# Reviewing a nanobody interface with an Enterococcus Rep protein

The site on this Enterococcus Initiator Rep protein domain-containing protein poses a mixed chemical problem. Hydrophobic side chains on its helices and a connecting loop lie beside charged and polar ones, so a binder has to cover the greasy surface without stranding polar groups away from water.

Target sequence: MTHSQSKQFGTNQILLKQEGKELLNELNLRISDSTGIHKKSYEKIYLEVRLMTDTIENSNQKKGRISYHIFIVDQWDFSDELGIRLLNFKEQYLNLKK

The binder is a nanobody of 121 residues, starting from this sequence: QVQLVESGGALVQPGGSLRLSCAASGFTSRVYLMKWYRQAPGKEREWVAGLLNVGDITKYEDSVKGRFTISRDDARNTVYLQMNSLKPEDTAVYYCAKAVVIGGGTIRHYWGQGTQVTVSS

Predicted structure:
Amino acid sequence: MTHSQSKQFGTNQILLKQEGKELLNELNLRISDSTGIHKKSYEKIYLEVRLMTDTIENSNQKKGRISYHIFIVDQWDFSDELGIRLLNFKEQYLNLKK
Amino acid sequence: QVQLVESGGALVQPGGSLRLSCAASGFTSRVYLMKWYRQAPGKEREWVAGLLNVGDITKYEDSVKGRFTISRDDARNTVYLQMNSLKPEDTAVYYCAKAVVIGGGTIRHYWGQGTQVTVSS
């Protein structure tokens, strides 16, 4: 592993961790503003984003089940940009674990 | 550097078909949403169709559903709008747009210049 690759890897982790925290804040707001099935959907997504955010730095962590992308591609309003952010977060997280 | 260019607009008779192309260059995002909009003379721009590349999920405005199909060809960096059973009401300038996530979760939107579709007998 070269010095340049080590710097890029650490920087990517820092940026991704910050996006994870911002997503959790946004999901908390949506949870507090919603009821019924929408609230439960956001709570499930919240738990999965938290798992990913908490494990960004640990290459030995078990990935856990991440499934919210299925809900987003199936149910999400295209005008709601949080969905694209959540899909991108998952993609970037998985790329770090490669 | 980043660019979207539409093409394929033409004059056609009612009932005819056209395929619009939206060629993209300079994009490297793995997750994107491509959209087609149209603007008729004297009207506001309206959404027509969208494609989320994750899962190849497509959605359509009600008046075009069943007649229009959005698709993609990543090898050519191009998104298409196949328009069948065209009506005079479909006359408009058609625009493609792309929404991508860039660093830190920011959403950036890009627009093409538009291509004219005219449906007239």
């Amino acid at each position: 592993m070269t010095h340049s690759q080590s710097k890029q890897f650490g920087t990517n982790q820092i940026l991704l961790k910050q996006e994870g925290k911002e997503l959790l804040n946004e999901l908390n707001l949506r949870i507090s503003d919603s009821t019924g099935i929408h609230k439960k959907s956001y709570e499930k997504i919240y738990l999965e984003v938290r798992l990913m955010t908490d494990t960004i730095e640990n290459s030995n962590q078990k990935k856990g089940r991440i499934s919210y992308h299925i809900f987003i591609v199936d149910q999400w309003d295209f005008s709601d940009e949080l969905g694209i952010r959540l899909l991108n977060f998952k993609e970037q997280y998985l790329n770090l674990k490669k | 550097q980043v660019q979207l260019v539409e093409s394929g607009g033409a004059l056609v008779q009612p009932g005819g078909s056209l395929r619009l192309s939206c060629a993209a260059s300079g994009f490297t995002s793995r997750v994107y949403l491509m959209k087609w909009y149209r603007q008729a003379p004297g009207k506001e721009r309206e959404w027509v169709a969208g494609l989320l590349n994750v899962g190849d999920i497509t959605k359509y405005e009600d008046s075009v559903k069943g007649r229009f199909t959005i698709s993609r060809d990543d090898a050519r960096n191009t998104v298409y709008l196949q328009m069948n059973s065209l009506k005079p009401e479909d006359t408009a300038v058609y625009y493609c747009a792309k929404a991508v996530v860039i660093g830190g979760g920011t959403i950036r939107h890009y627009w093409g210049q538009g291509t004219q579709v005219t449906v007239s007998s």

All structures and changes in binding described here come from computation, not measurement. Numbering runs sequentially along each chain and follows no antibody scheme. Each variant is compared with the current lead, which at first is the starting design.

## 1. V to L at position 101

The binder's V101, in CDR3, rests against target I84 and N88. My guess, from the prediction, is that swapping it for leucine weakens binding. The variant has no reliably modelled pose, so it is only an inference that the longer side chain fits poorly against the helix. Valine stays.

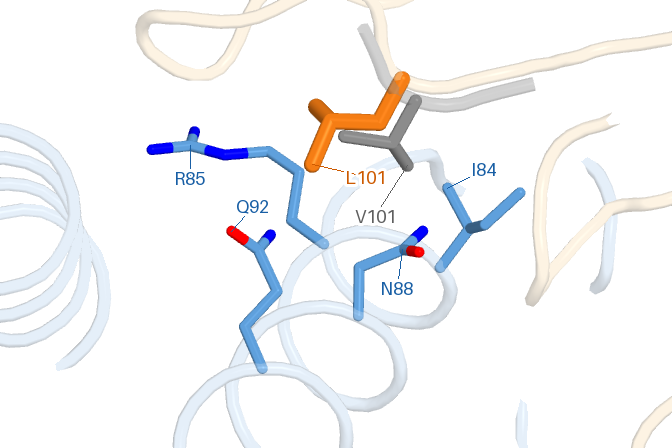
V to L at position 101, with the old side chain gray, the new one orange, and target I84, R85, N88 and Q92 blue. Only one of the repeated predictions is pictured each time, with dashes for its possible hydrogen bonds; the text counts only contacts that most of the models share.

## 2. K to P at position 59

In CDR2, K59 hydrogen-bonds to the backbone of target W76 and lies against F78. Predicted affinity after the swap to proline stands far below that of the current lead. No dependable pose emerges, but proline cannot donate that hydrogen bond and may also distort the binder's backbone. Lysine is retained.

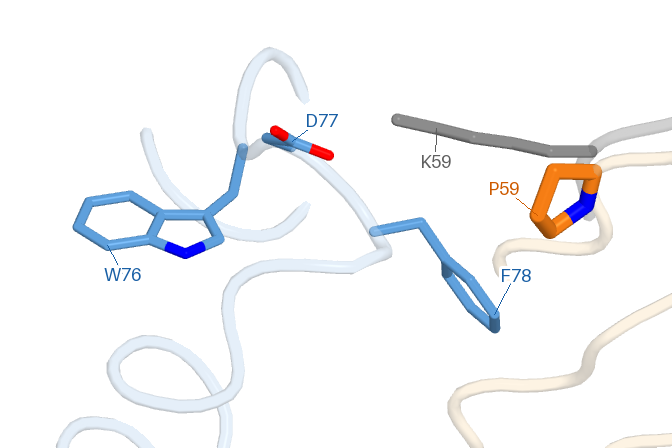
K to P at position 59, with target W76, D77 and F78.

## 3. G to N at position 105

G105 in CDR3 only grazes target E19 and R85. The computed affinity conferred by asparagine trails that of the current lead. The new contacts are uncertain; possibly the loop needs a backbone shape that glycine adopts more easily. The swap is dropped.

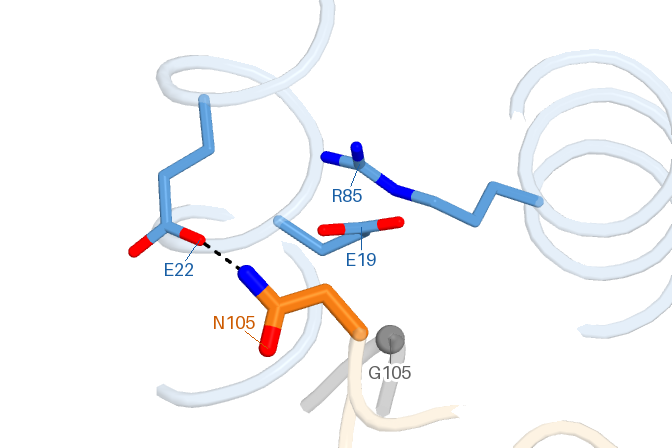
G to N at position 105, with target E19, E22 and R85.

## 4. A to L at position 99

A99 in CDR3 scarcely reaches target I84. According to the structural model, leucine here increases binding to the target. L99 sits against target E81, probably filling space that alanine leaves empty. Elsewhere, binder V31 gains contact with target I84 as binder I107 loses it, and binder L52 parts from target V73. This variant becomes the current lead.

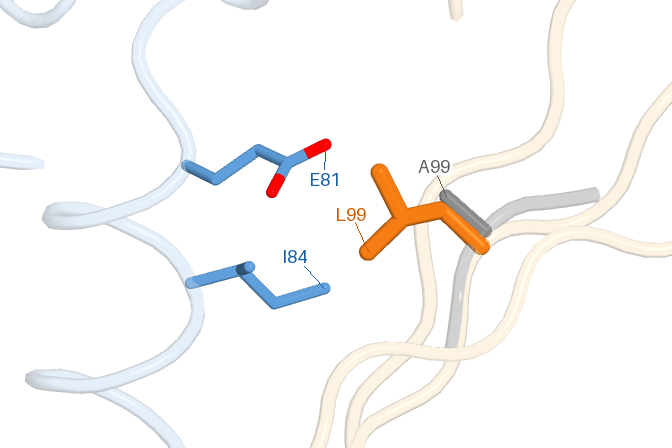
A to L at position 99, with target E81 and I84.

## 5. G to Y at position 104

G104 in CDR3 lightly brushes target L15 and E19. I expect from the model that tyrosine leaves binding about unchanged. Y104 meets target N12, L15, L16 and Q92, hydrogen-bonding to N12 and, through its backbone, to N88, while binder V31 loses target I84. The contacts do not explain why so much added surface brings no clear gain. The lead keeps glycine.

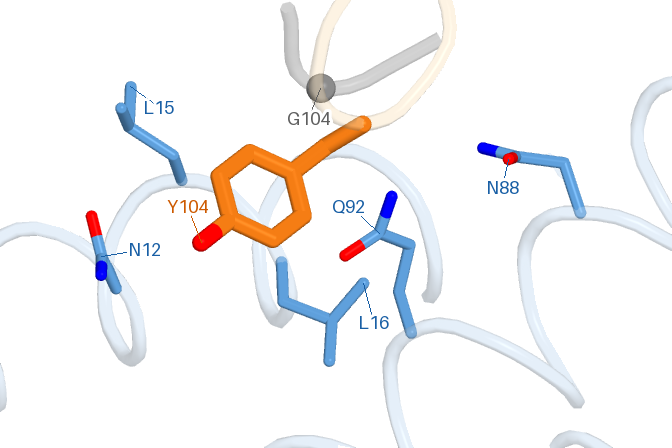
G to Y at position 104, with target N12, L15, L16, N88 and Q92.

## 6. I to T at position 107

I107 in CDR3 leans on the target's charged E81 and R85. Modelled affinity after the swap to threonine stands far above that of the current lead. T107 keeps both contacts and hydrogen-bonds to E81, which gives up its bond to binder H109. Binder V101 also gains contact with target R85. A small hydroxyl-bearing side chain likely suits this charged patch better than pure hydrocarbon does. T107 is carried forward with L99.

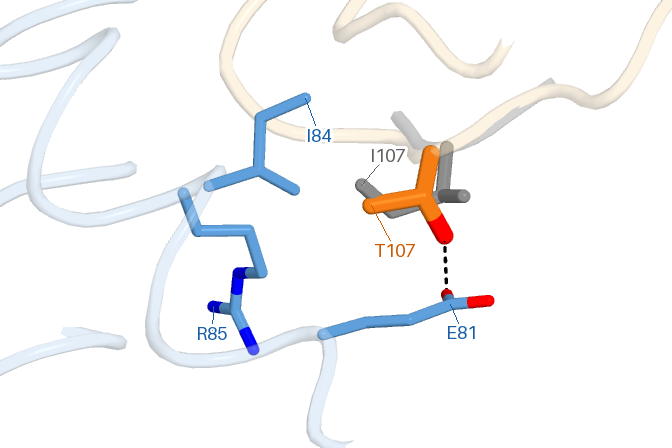
I to T at position 107, with target E81, I84 and R85.

## 7. I to F at position 57

I57 in CDR2 covers target V73 and F78. The affinity predicted with phenylalanine trails that of the current lead. The ring keeps V73 but trades F78 for target D74, while binder L52 regains V73. Exchanging an aromatic neighbour for an acidic one is a plausible cost for a hydrophobic ring. The lead is unchanged.

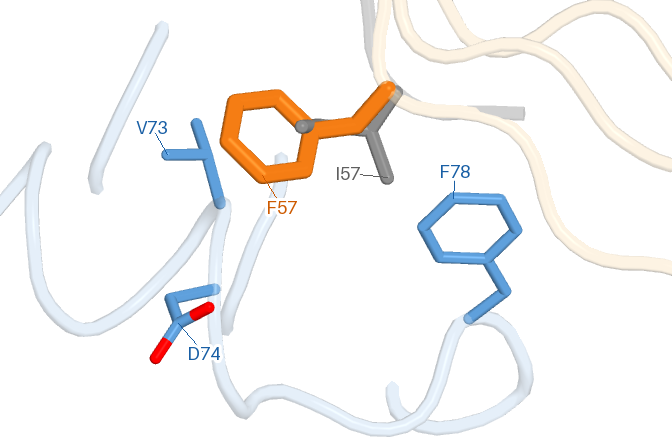
I to F at position 57, with target V73, D74 and F78.

## 8. R to S at position 30

R30 in CDR1 lies along target E91 and forms a salt bridge with it. According to the structural model, serine leaves binding essentially unaffected. S30 hardly reaches E91, which suggests that the bridge is worth little overall, as is common where water competes for charged groups. Arginine remains in the lead.

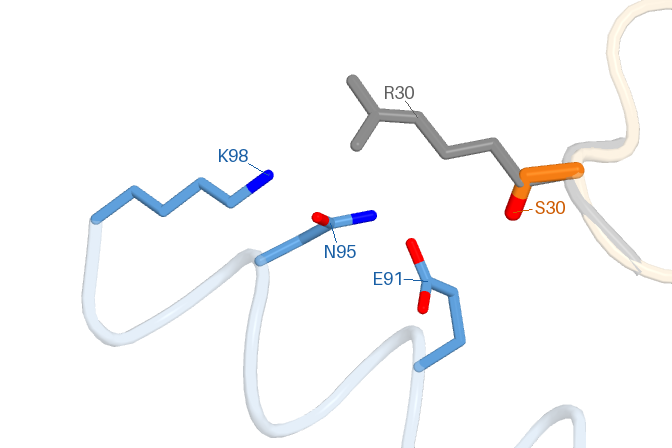
R to S at position 30, with target E91, N95 and K98.

## 9. V to L at position 31

V31 in CDR1 nestles among target I84, L87, N88 and E91. My reading of the prediction is that leucine greatly weakens binding. L31 keeps I84, L87 and N88 but loses E91. Binder V54 also loses target L87 and binder V101 loses target R85, although binder H109 now touches and hydrogen-bonds to target E81. The extra bulk seems to displace packing across the interface, and valine stays.

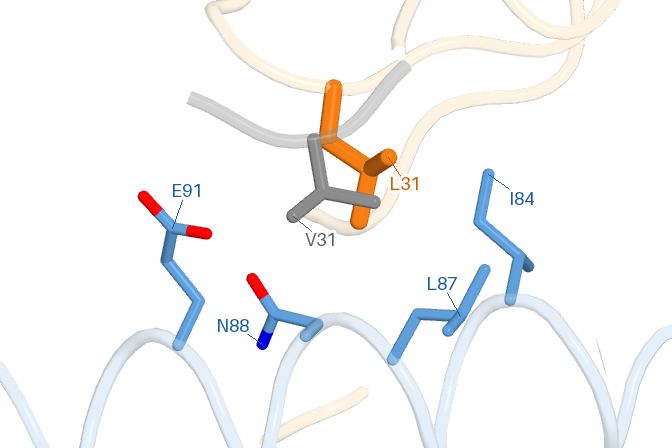
V to L at position 31, with target I84, L87, N88 and E91.

## 10. L to Y at position 99

In the current lead, L99 contacts both E81 and I84 of the target. The computed affinity conferred by tyrosine falls far short of the lead's. The variant cannot be placed with confidence, but a space that accepts leucine may be too tight for a rigid aromatic ring. Leucine is kept.

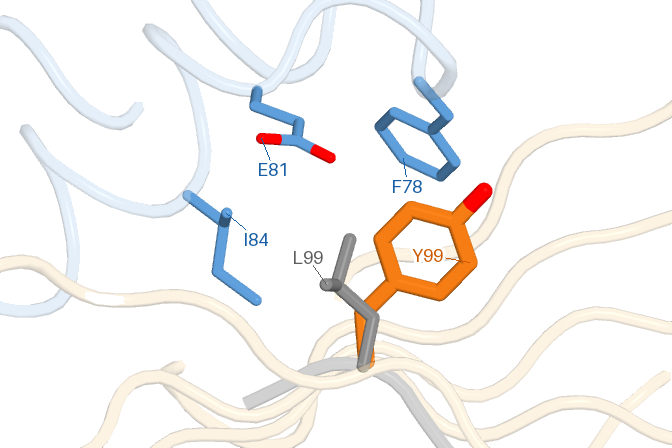
L to Y at position 99, with target F78, E81 and I84.

## 11. V to M at position 101

Binder V101 now sits against target I84, R85 and N88. According to the structural model, methionine sharply decreases binding. As with leucine here, there is no trustworthy pose to inspect, though both results point to limited room for a longer side chain. The swap is set aside.

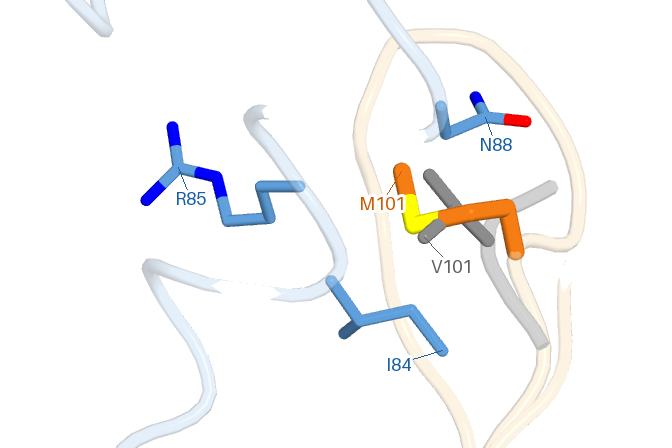
V to M at position 101, with target I84, R85 and N88.

## 12. I to P at position 57

Binder I57 still spans target V73 and F78. My guess, on the computed evidence, is that proline strengthens binding. P57 touches the same residues, so contacts alone do not account for the gain. Its compact ring may steady CDR2 while preserving the F78 contact that phenylalanine loses. This variant becomes the current lead.

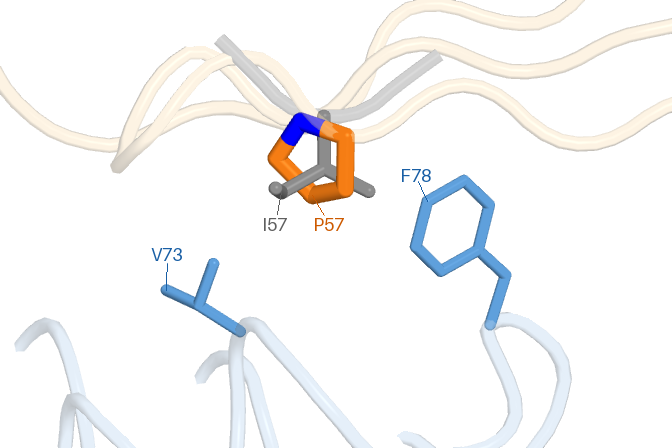
I to P at position 57, with target V73 and F78.

## 13. L to V at position 99

Binder L99 reaches from CDR3 to target E81 and I84. Predicted affinity after the swap to valine stands below that of the current lead. V99 loses E81 and only skims I84, and a restored hydrogen bond from binder H109 to E81 does not compensate. Like alanine, valine appears too short, so leucine stays.

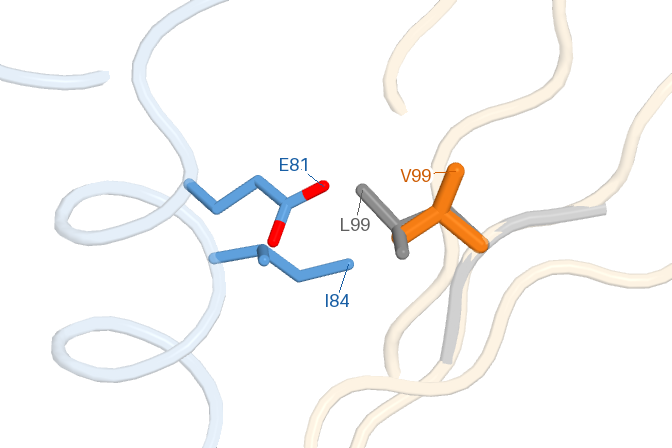
L to V at position 99, with target E81 and I84.

## 14. V to T at position 101

This swap puts a hydroxyl in place of a methyl on binder V101, which touches target I84, R85 and N88. The modelled affinity conferred by threonine trails that of the current lead. T101 retains only N88. Because the two side chains are similar in shape, the position probably needs hydrophobic character as well as small size. Valine is retained.

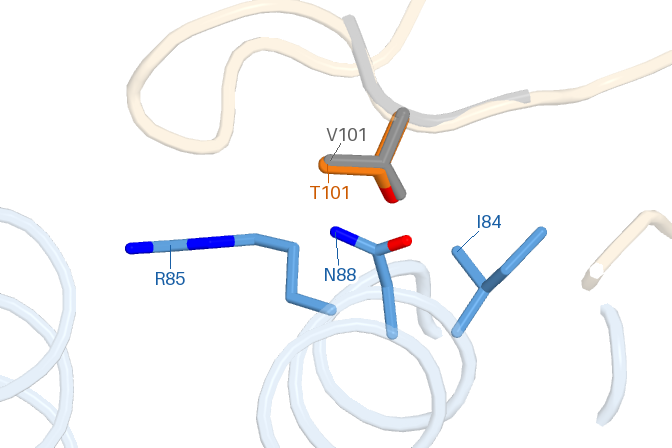
V to T at position 101, with target I84, R85 and N88.

## 15. K to F at position 35

K35 in CDR1 makes only glancing contact with target F78. According to the structural model, phenylalanine greatly decreases binding. With no reliable pose, the cause is unclear; the ring might disturb nearby binder side chains that cover F78. The lead keeps lysine.

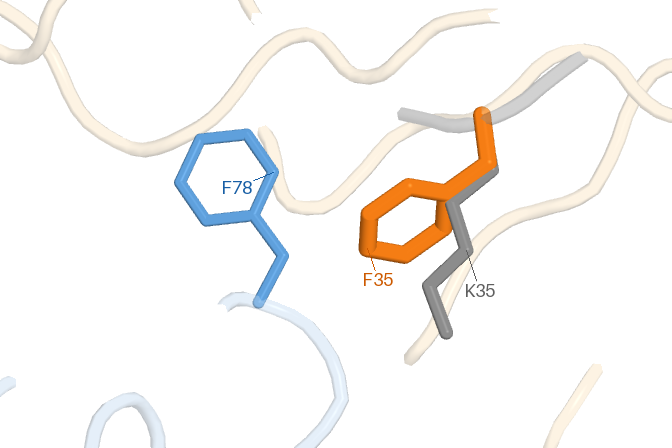
K to F at position 35, overlaid on the earlier design's pose, with target F78.

## 16. R to Y at position 30

Binder R30 still rests on target E91 and pairs with its charge. I expect from the model that tyrosine weakens binding. Y30 touches E91 without a salt bridge. Since serine also gives up the bridge at no clear cost, the bulky ring is the likelier cause. Arginine stays.

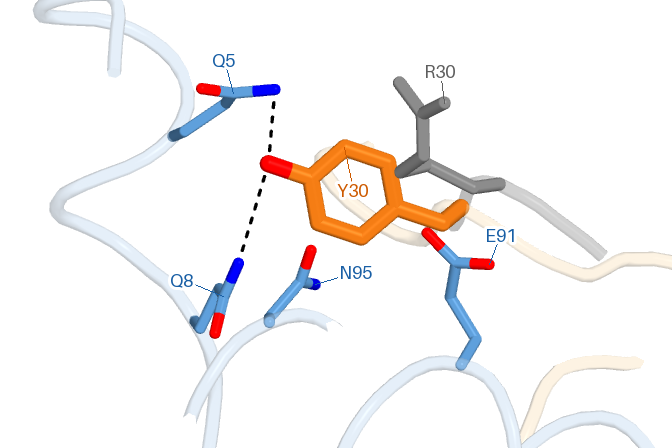
R to Y at position 30, with target Q5, Q8, E91 and N95.

## The resulting design

The best design overall carries three swaps: I to P at position 57, A to L at position 99 and I to T at position 107. It is predicted to bind far better than the start, and its interface is modelled with confidence.

Final sequence: QVQLVESGGALVQPGGSLRLSCAASGFTSRVYLMKWYRQAPGKEREWVAGLLNVGDPTKYEDSVKGRFTISRDDARNTVYLQMNSLKPEDTAVYYCAKLVVIGGGTTRHYWGQGTQVTVSS

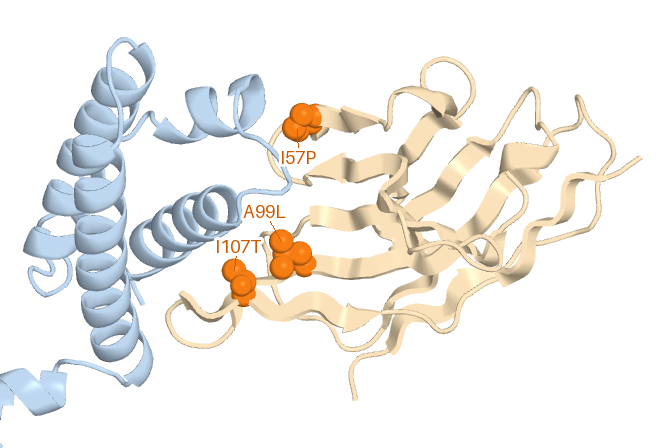
The whole final complex, with the target pale blue, the binder pale orange and the side chains that differ from the start as orange spheres.

## What this target wants from a binder

The predictions favor closely fitted hydrophobic side chains along the target helix bearing I84, L87 and N88. That means valine at binder positions 31 and 101, and leucine at 99, where alanine and valine seem too short and tyrosine too large. Beside target E81 and R85, they favor a small hydrogen-bonding residue, threonine, at position 107.

Around target V73 and F78, they favor proline at binder position 57 and a lysine at 59 that reaches the backbone of target W76. Binder L33, L52 and V54 complete the modelled hydrophobic cover, though no variant tests them. Position 30 accepts arginine or serine, and position 104 accepts glycine or tyrosine, so a salt bridge or added contact surface need not improve predicted binding.

The predictions argue against longer side chains at 31 and 101, a polar one at 101, proline at 59, asparagine at 105, and the aromatic residues tried at 30, 35, 57 and 99.